# Substitutions in a minibinder against a myosin tail segment

The target was a largely helical sequence from a Myosin_tail_1 domain-containing protein. Every structure and binding outcome here was computed, and none was measured.

Target: MAASSKLEEEQSLVSKLQKQIKDLETRISELEEDLEQERQSRSKSDRTRSELQRELEELSERLDEQGGATAAQIELNKKREAEMAKLKRDLEVFTL

Starting design: MSIEEEKKELIEEFRRGYDAFFRIEEKFAPLHIEAIEIAERTGVSVEELVEAVSKVEDEIMDRMIKRLKEILERLRELEEKE

Backbone model:
């Protein structure tokens, strides 16, 4: 009996999380379209991104044993940024 | 379309995609912060919410990087045809 009630609460929470993820996907797609029309503010965006990443790391440390997921994402983003720098350098061959 | 015109369009697409990558990445950091704050407030696992945001982030960011690599490969192919 109690297990069935807990299952219903868990399913409701999962549904809420799935809706939030879908909303995030929609918002990201809209921002993607907006950003493709803008070519400025890259240096400002870099500073803001760095500040937010630091805040995430600090919050992750406060949230104890579950902070590992946030730290893993920050590390992955650093790897992606290094890859982007490499790709930009590769493009320079074609812009002479 | 000529090779030179295609190369110019690919370079422009690369530049747009490069700039978009960083602006989109910037938008994910606030979403991660919001997920952590929601988890704190509701008792939902931080791991669950952060992984949900991370899954979307990984899919979008990796797709953007893949497209930039495809553009570079196409540019190399066009350079060989000249």
């Amino acid at each position: 009996m109690a297990a069935s009630s807990k299952l219903e609460e868990e399913q409701s929470l999962v549904s809420k999380l799935q809706k939030q993820i879908k909303d995030l996907e929609t918002r990201i797609s809209e921002l993607e379209e907006d950003l493709e029309q803008e070519r400025q503010s890259r240096s400002k965006s870099d500073r803001t991104r760095s500040e937010l990443q630091r805040e995430l790391e600090e919050l992750s440390e406060r949230l104890d044993e579950q902070g590992g997921a946030t730290a893993a994402q920050i590390e992955l983003n650093k790897k992606r940024e290094a890859e982007m720098a490499k790709l930009k350098r590769d493009l320079e061959v074609f812009t002479l | 379309m000529s090779i030179e015109e295609e190369k110019k369009e690919l370079i422009e697409e690369f530049r747009r995609g490069y700039d978009a990558f960083f602006r989109i990445e910037e938008k994910f950091a606030p979403l991660h912060i919001e997920a952590i704050e929601i988890a704190e407030r509701t008792g939902v696992s931080v791991e669950e919410l952060v992984e949900a945001v991370s899954k979307v982030e990984d899919e979008i960011m990796d797709r953007m990087i893949k497209r930039l690599k495809e553009i570079l490969e196409r540019l190399r192919e066009l350079e060989e045809k000249e």

The 82-residue binder laid two helices along the target. Binder I11, F14, Y18, F21 and L72 covered a mostly hydrophobic strip formed by target M84, L87, K88, L91 and F94. Binder S54, E57 and D58 made polar contacts with target Q73, N77 and R80, while binder A29, I33 and I36 met target L52, L56 and L63. Each step modified the best design so far, called the reference.

## Step 1: Y18R+R23K+I33H

Y18R+R23K+I33H was predicted to hurt binding severely. Binder Y18 had rested on target M84 and K88, R23 had paired with target E38, and I33 had met target E55 and L56. Polar replacements at two packing positions may have been costly, but the variant could not be placed reliably.

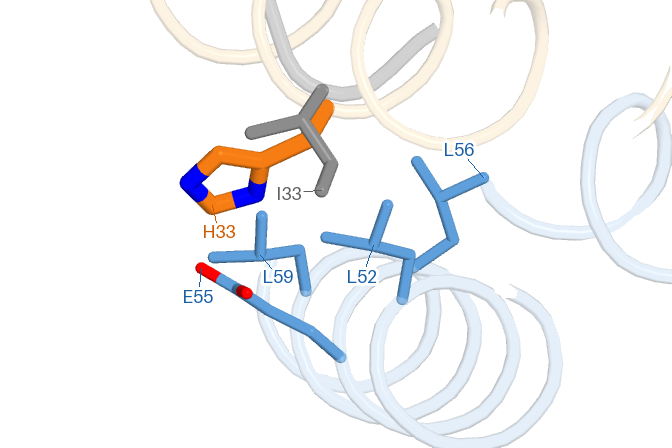
I33H near target L52, E55, L56 and L59, overlaid on the earlier pose, with the old side chain gray, the new one orange and target residues blue. Only one of the repeated predictions is pictured each time, with dashes for its possible hydrogen bonds; the description keeps to bonds found in a majority of the models.

## Step 2: F21H+A29S

The F21H+A29S variant looked like a far worse binder than the reference in the prediction. Binder H21 kept target M84 but lost target R80. As the pose shifted, position 29 left target L52 and only grazed target G67 and G68. Both sites had become more polar, plausibly weakening their packing.

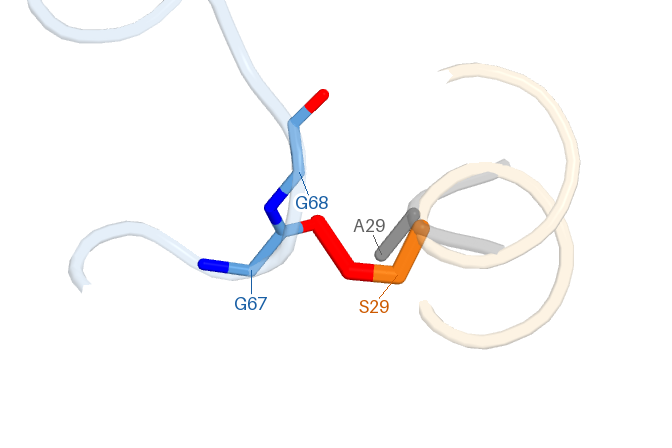
A29S beside target G67 and G68, with the old binder overlaid on the new pose.

## Step 3: F14Y+Y18L+F28E+S54A

With F14Y+Y18L+F28E+S54A, the complex was expected to form much less readily. Binder F14 and Y18 had covered the hydrophobic strip, F28 had touched target I28, and S54 had hydrogen-bonded to target Q73. No reliable pose emerged to show which change mattered.

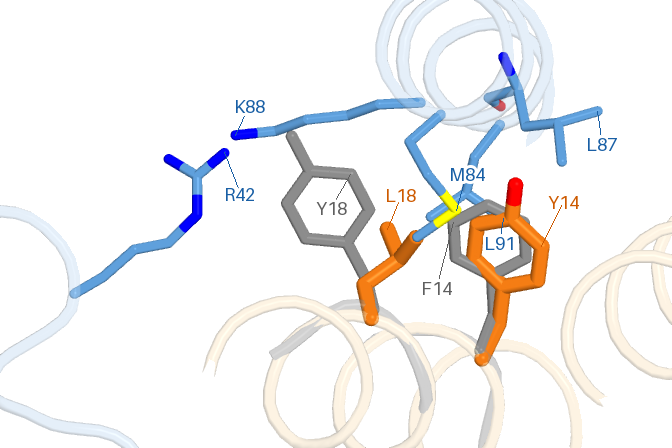
F14Y+Y18L overlaid on the earlier pose, near target M84, L87, K88 and L91.

## Step 4: F28W+E40A+L49M

F28W+E40A+L49M, placed in the reference, left predicted binding about where it was. Binder positions 28 and 40 lost their contacts with target I28 and L63, and position 49 traded target L17 for a faint touch on target I21. Those contacts seemed dispensable. The starting design remained the reference.

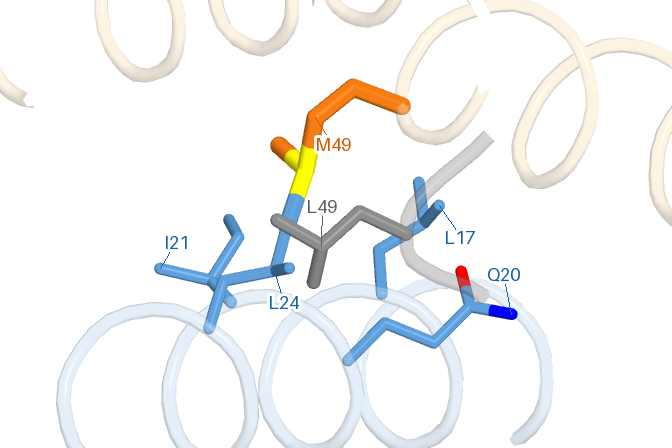
L49M near target L17, Q20, I21 and L24.

## Step 5: E57Q+D58N+E79K

E57Q+D58N+E79K rendered the binder more potent in the model. Binder Q57 kept the hydrogen bond to target N77. N58 still bonded to target Q73 and replaced the salt bridge to target R80 with a hydrogen bond and packing. Binder K79 settled against target F94, which E79 had only brushed.

Amides could evidently serve this polar patch, and lysine's long aliphatic stem may have suited the aromatic ring, although no substitution was isolated. All three were carried forward.

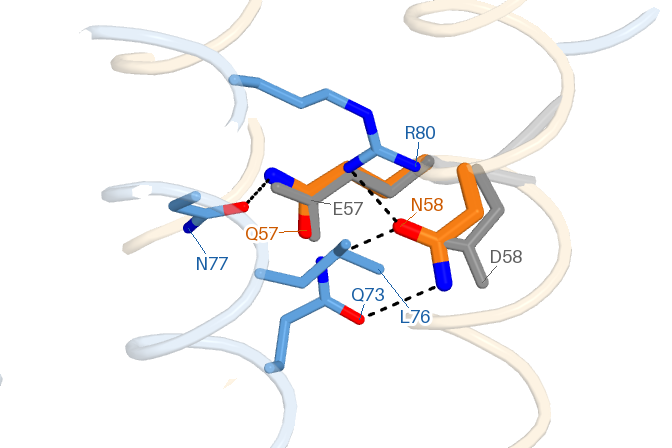
E57Q+D58N with target Q73, L76, N77 and R80, the old binder overlaid on the new pose.

## Step 6: E34D+L75M

For the E34D+L75M variant, predicted engagement of the target waned. The shorter binder D34 lost the salt bridge to target R27, while M75 stayed on target F94. Binder I11 also left that ring, and binder R76 lost its pairing with target D90. No single loss could be blamed.

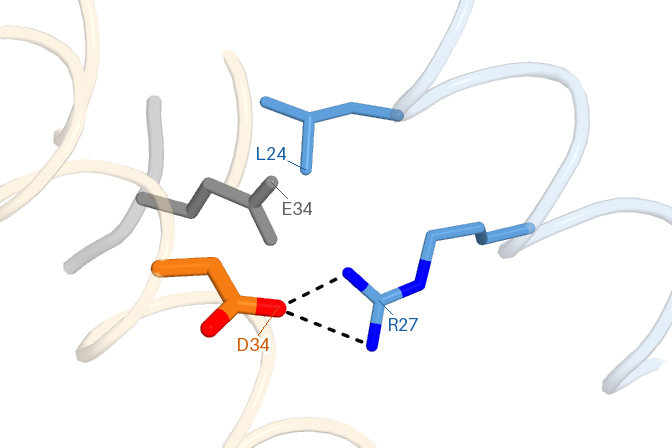
E34D near target L24 and R27.

## Step 7: E25Q+A29L+V44I+K66E

E25Q+A29L+V44I+K66E made no appreciable difference to predicted binding. Binder Q25 replaced a like-charge encounter with target E81 by a hydrogen bond, and L29 reached target L52. Binder positions 44 and 66 had no lasting contact before or after. The seemingly favorable chemistry brought no net gain, and the reference stood.

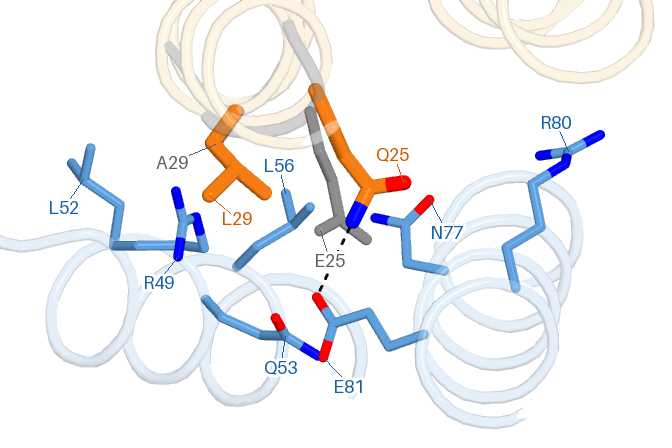
E25Q+A29L near target L52, N77 and E81, with the old binder overlaid on the new pose.

## Step 8: R15E+E25Q+T42S

The R15E+E25Q+T42S variant was modelled as a worse binder than the reference. Binder E15 gained a salt bridge to target K88, and Q25 again bonded to target E81. Positions 15 and 42 gave up only faint contacts with target L91, T95 and L17, so the contacts did not explain the decline.

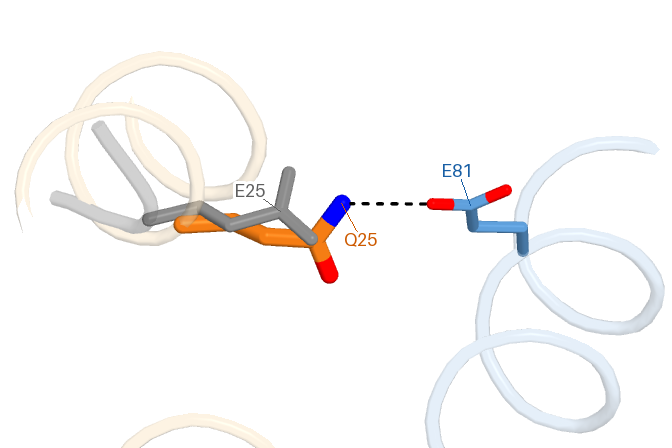
E25Q beside target E81, with the old binder overlaid on the new pose.

## Step 9: E25Y+V44L+D62Q+K69H

After E25Y+V44L+D62Q+K69H, the complex was predicted to form less readily. Binder Y25 lay against target N77 and E81, while L44 made no stable contact. Binder Q62 lost the salt bridge to target R80, and H69 reduced the one with target E83 to a hydrogen bond. Losing those charge pairs may have outweighed the tyrosine's packing.

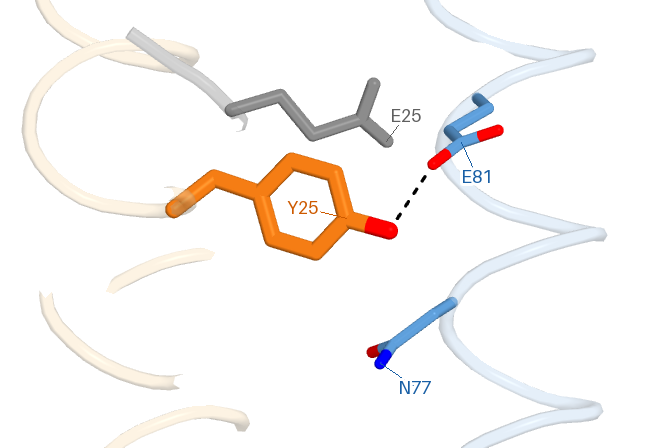
E25Y with target N77 and E81.

## Step 10: A29L+E47D+M61A+L75I

A29L+E47D+M61A+L75I shifted computed binding favorably. Where binder A29 had grazed target L56, the larger L29 nestled among target R49, L52 and Q53. Binder D47 hydrogen-bonded to the backbone of target G68 and A69, small residues that leave the main chain accessible. A61 still met target R80, while I75 loosened from target F94.

In the shifted pose, binder D19 paired with target R42. The I11 and R76 contacts lost in step 6 disappeared here too, suggesting they were not essential. L29 had also appeared in the neutral step 7, so credit belonged to the set, which became the reference.

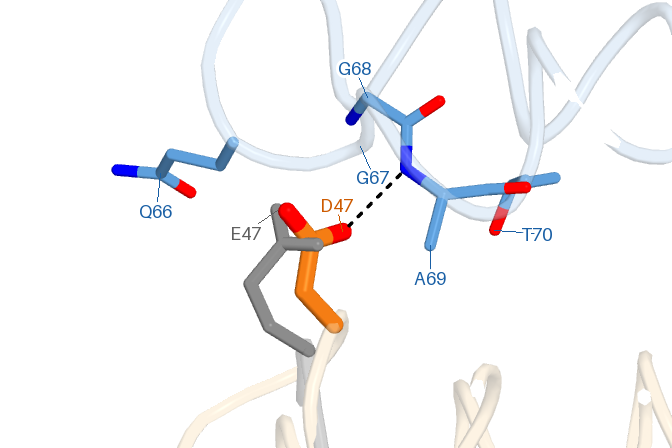
E47D beside target Q66 through T70, with the old binder overlaid on the new pose.

## Step 11: E6K+E25Q+I33R+I75L

E6K+E25Q+I33R+I75L lowered the binder's predicted potency. Binder R33 abandoned target E55, L56 and L59, consistent with a charge fitting poorly among leucines. Q25 lost the salt bridge that E25 now made with target R49, and the pairing of binder D19 with target R42 broke. Binder L75 regained target F94, and K6 stayed out of the interface.

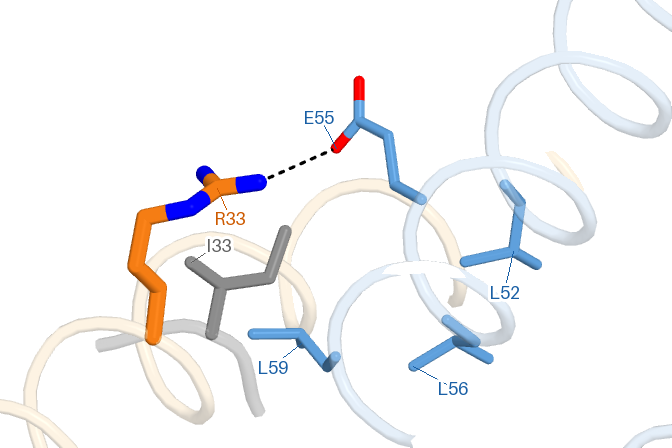
I33R near target L52, E55, L56 and L59.

## Step 12: E25D+F28Y+L31H

Modelled engagement by the E25D+F28Y+L31H variant fell sharply. Binder D25 lost target R49, N77 and E81, perhaps for lack of reach. Binder Y28 and H31 gave up packing around target L24 and I28. The whole pose moved, leaving the individual effects unresolved.

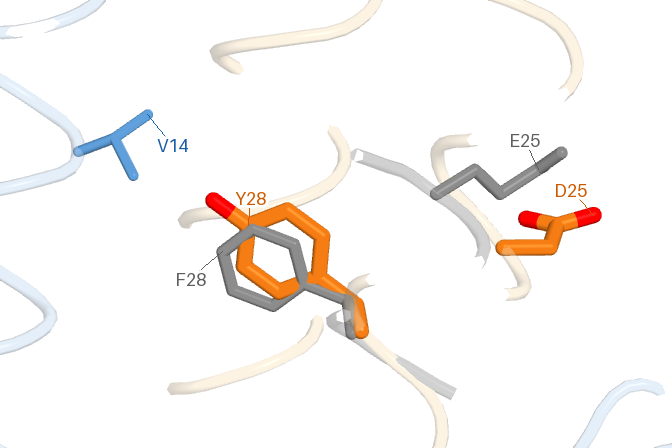
E25D+F28Y with target V14, the old binder overlaid on the new pose.

## Step 13: F21M+P30K

F21M+P30K was predicted to help binding. Binder M21 held both target R80 and M84, as histidine had not, and K30 leaned on target L52, which proline had scarcely reached. Binder H32 gained a hydrogen bond to target T70, and I33 added target L52. Methionine preserved a nonpolar surface, and removing proline may have steadied the first helix. Both substitutions were kept.

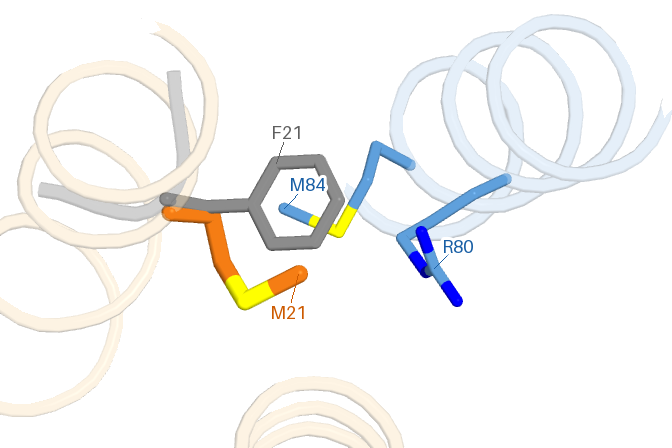
F21M with target R80 and M84.

## Step 14: R23K+E40D+L72D

The R23K+E40D+L72D variant looked far worse than the reference in predicted binding. Binder L72 had sat among target L87, D90, L91 and F94. Aspartate lost that packing and put a negative charge beside target D90, a likely penalty. Binder D40 also lost the salt bridge to target R62, while K23 surrendered only glancing contacts.

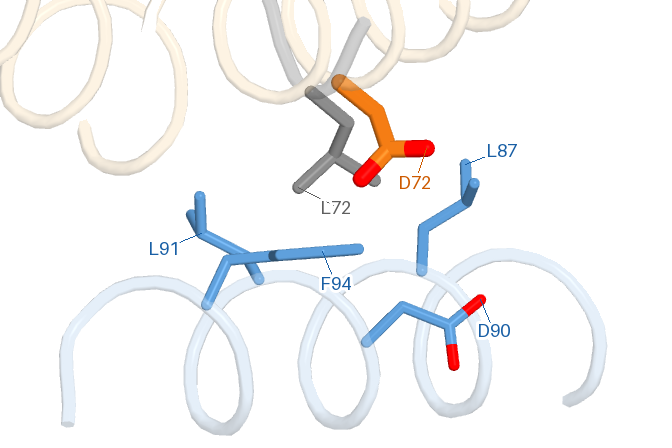
L72D among target L87, D90, L91 and F94.

## Step 15: Q57E+K79F

With Q57E+K79F, the complex was expected to form about as readily. Binder E57 exchanged the hydrogen bond to target N77 for a salt bridge to target R80. F79 stayed against target F94 but lacked lysine's bonds to the backbone of target F94 and L96. Either both positions were tolerant or the effects cancelled. The reference was retained.

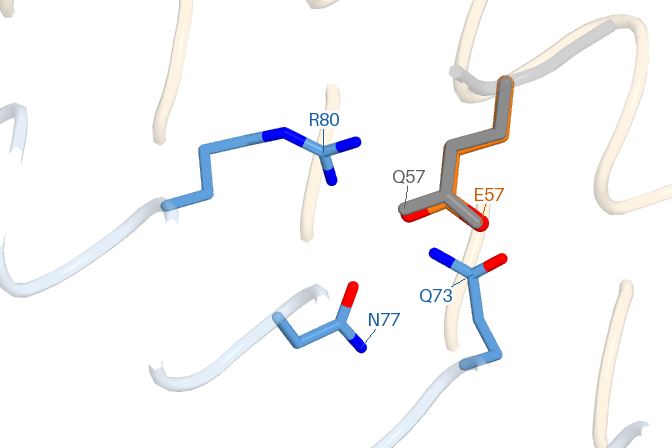
Q57E near target Q73, N77 and R80.

## Step 16: F14Y+D19W+L29M+E40Q

F14Y+D19W+L29M+E40Q shifted predicted binding very unfavorably. Binder W19 and Q40 lost the salt bridges to target R42 and R62, and M29 slid to target L56, L59, S60 and L63 as the pose changed. Lost charge pairing was a plausible cause. Binder Y14 kept its packing and added backbone hydrogen bonds, though both variants carrying it fared very poorly.

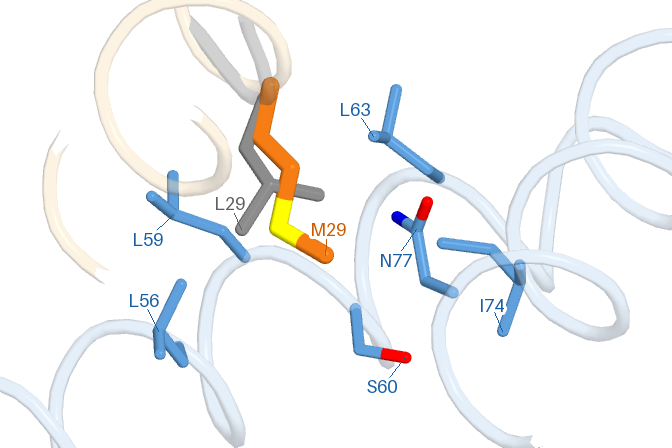
L29M near target L56, L59, S60 and L63, with the old binder overlaid on the new pose.

## The final design

The best design came from step 13 and carried F21M+A29L+P30K+E47D+E57Q+D58N+M61A+L75I+E79K. It was predicted to bind far better than the start, with a confidently modelled interface.

Final design: MSIEEEKKELIEEFRRGYDAMFRIEEKFLKLHIEAIEIAERTGVSVDELVEAVSKVQNEIADRMIKRLKEILERIRELKEKE

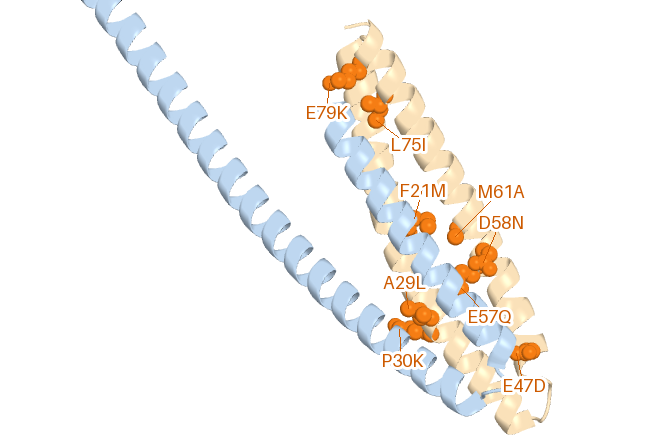
The final complex, with the target pale blue, the binder pale orange and side chains changed from the start as orange spheres.

## What this target wants

The predictions favored nonpolar coverage of two patches. Binder F14, Y18, M21, L68 and L72 covered the strip from target M84 to F94, while aliphatic binder L29, I33 and I36 followed the leucines from target L52 to L63. Between these patches, the favored design offered hydrogen-bonding side chains at binder positions 32, 47, 54, 57 and 58. Binder D19, E40 and K69 supplied opposite charges to target R42, R62 and E83.

The predictions disfavored variants with charged or more polar residues at binder positions 14, 18, 21, 33 or 72, and those that removed several salt bridges together. Neutralizing binder E25 never accompanied a gain, despite its nearness to target E81. Because substitutions always came in groups, these preferences for individual positions remained inferences.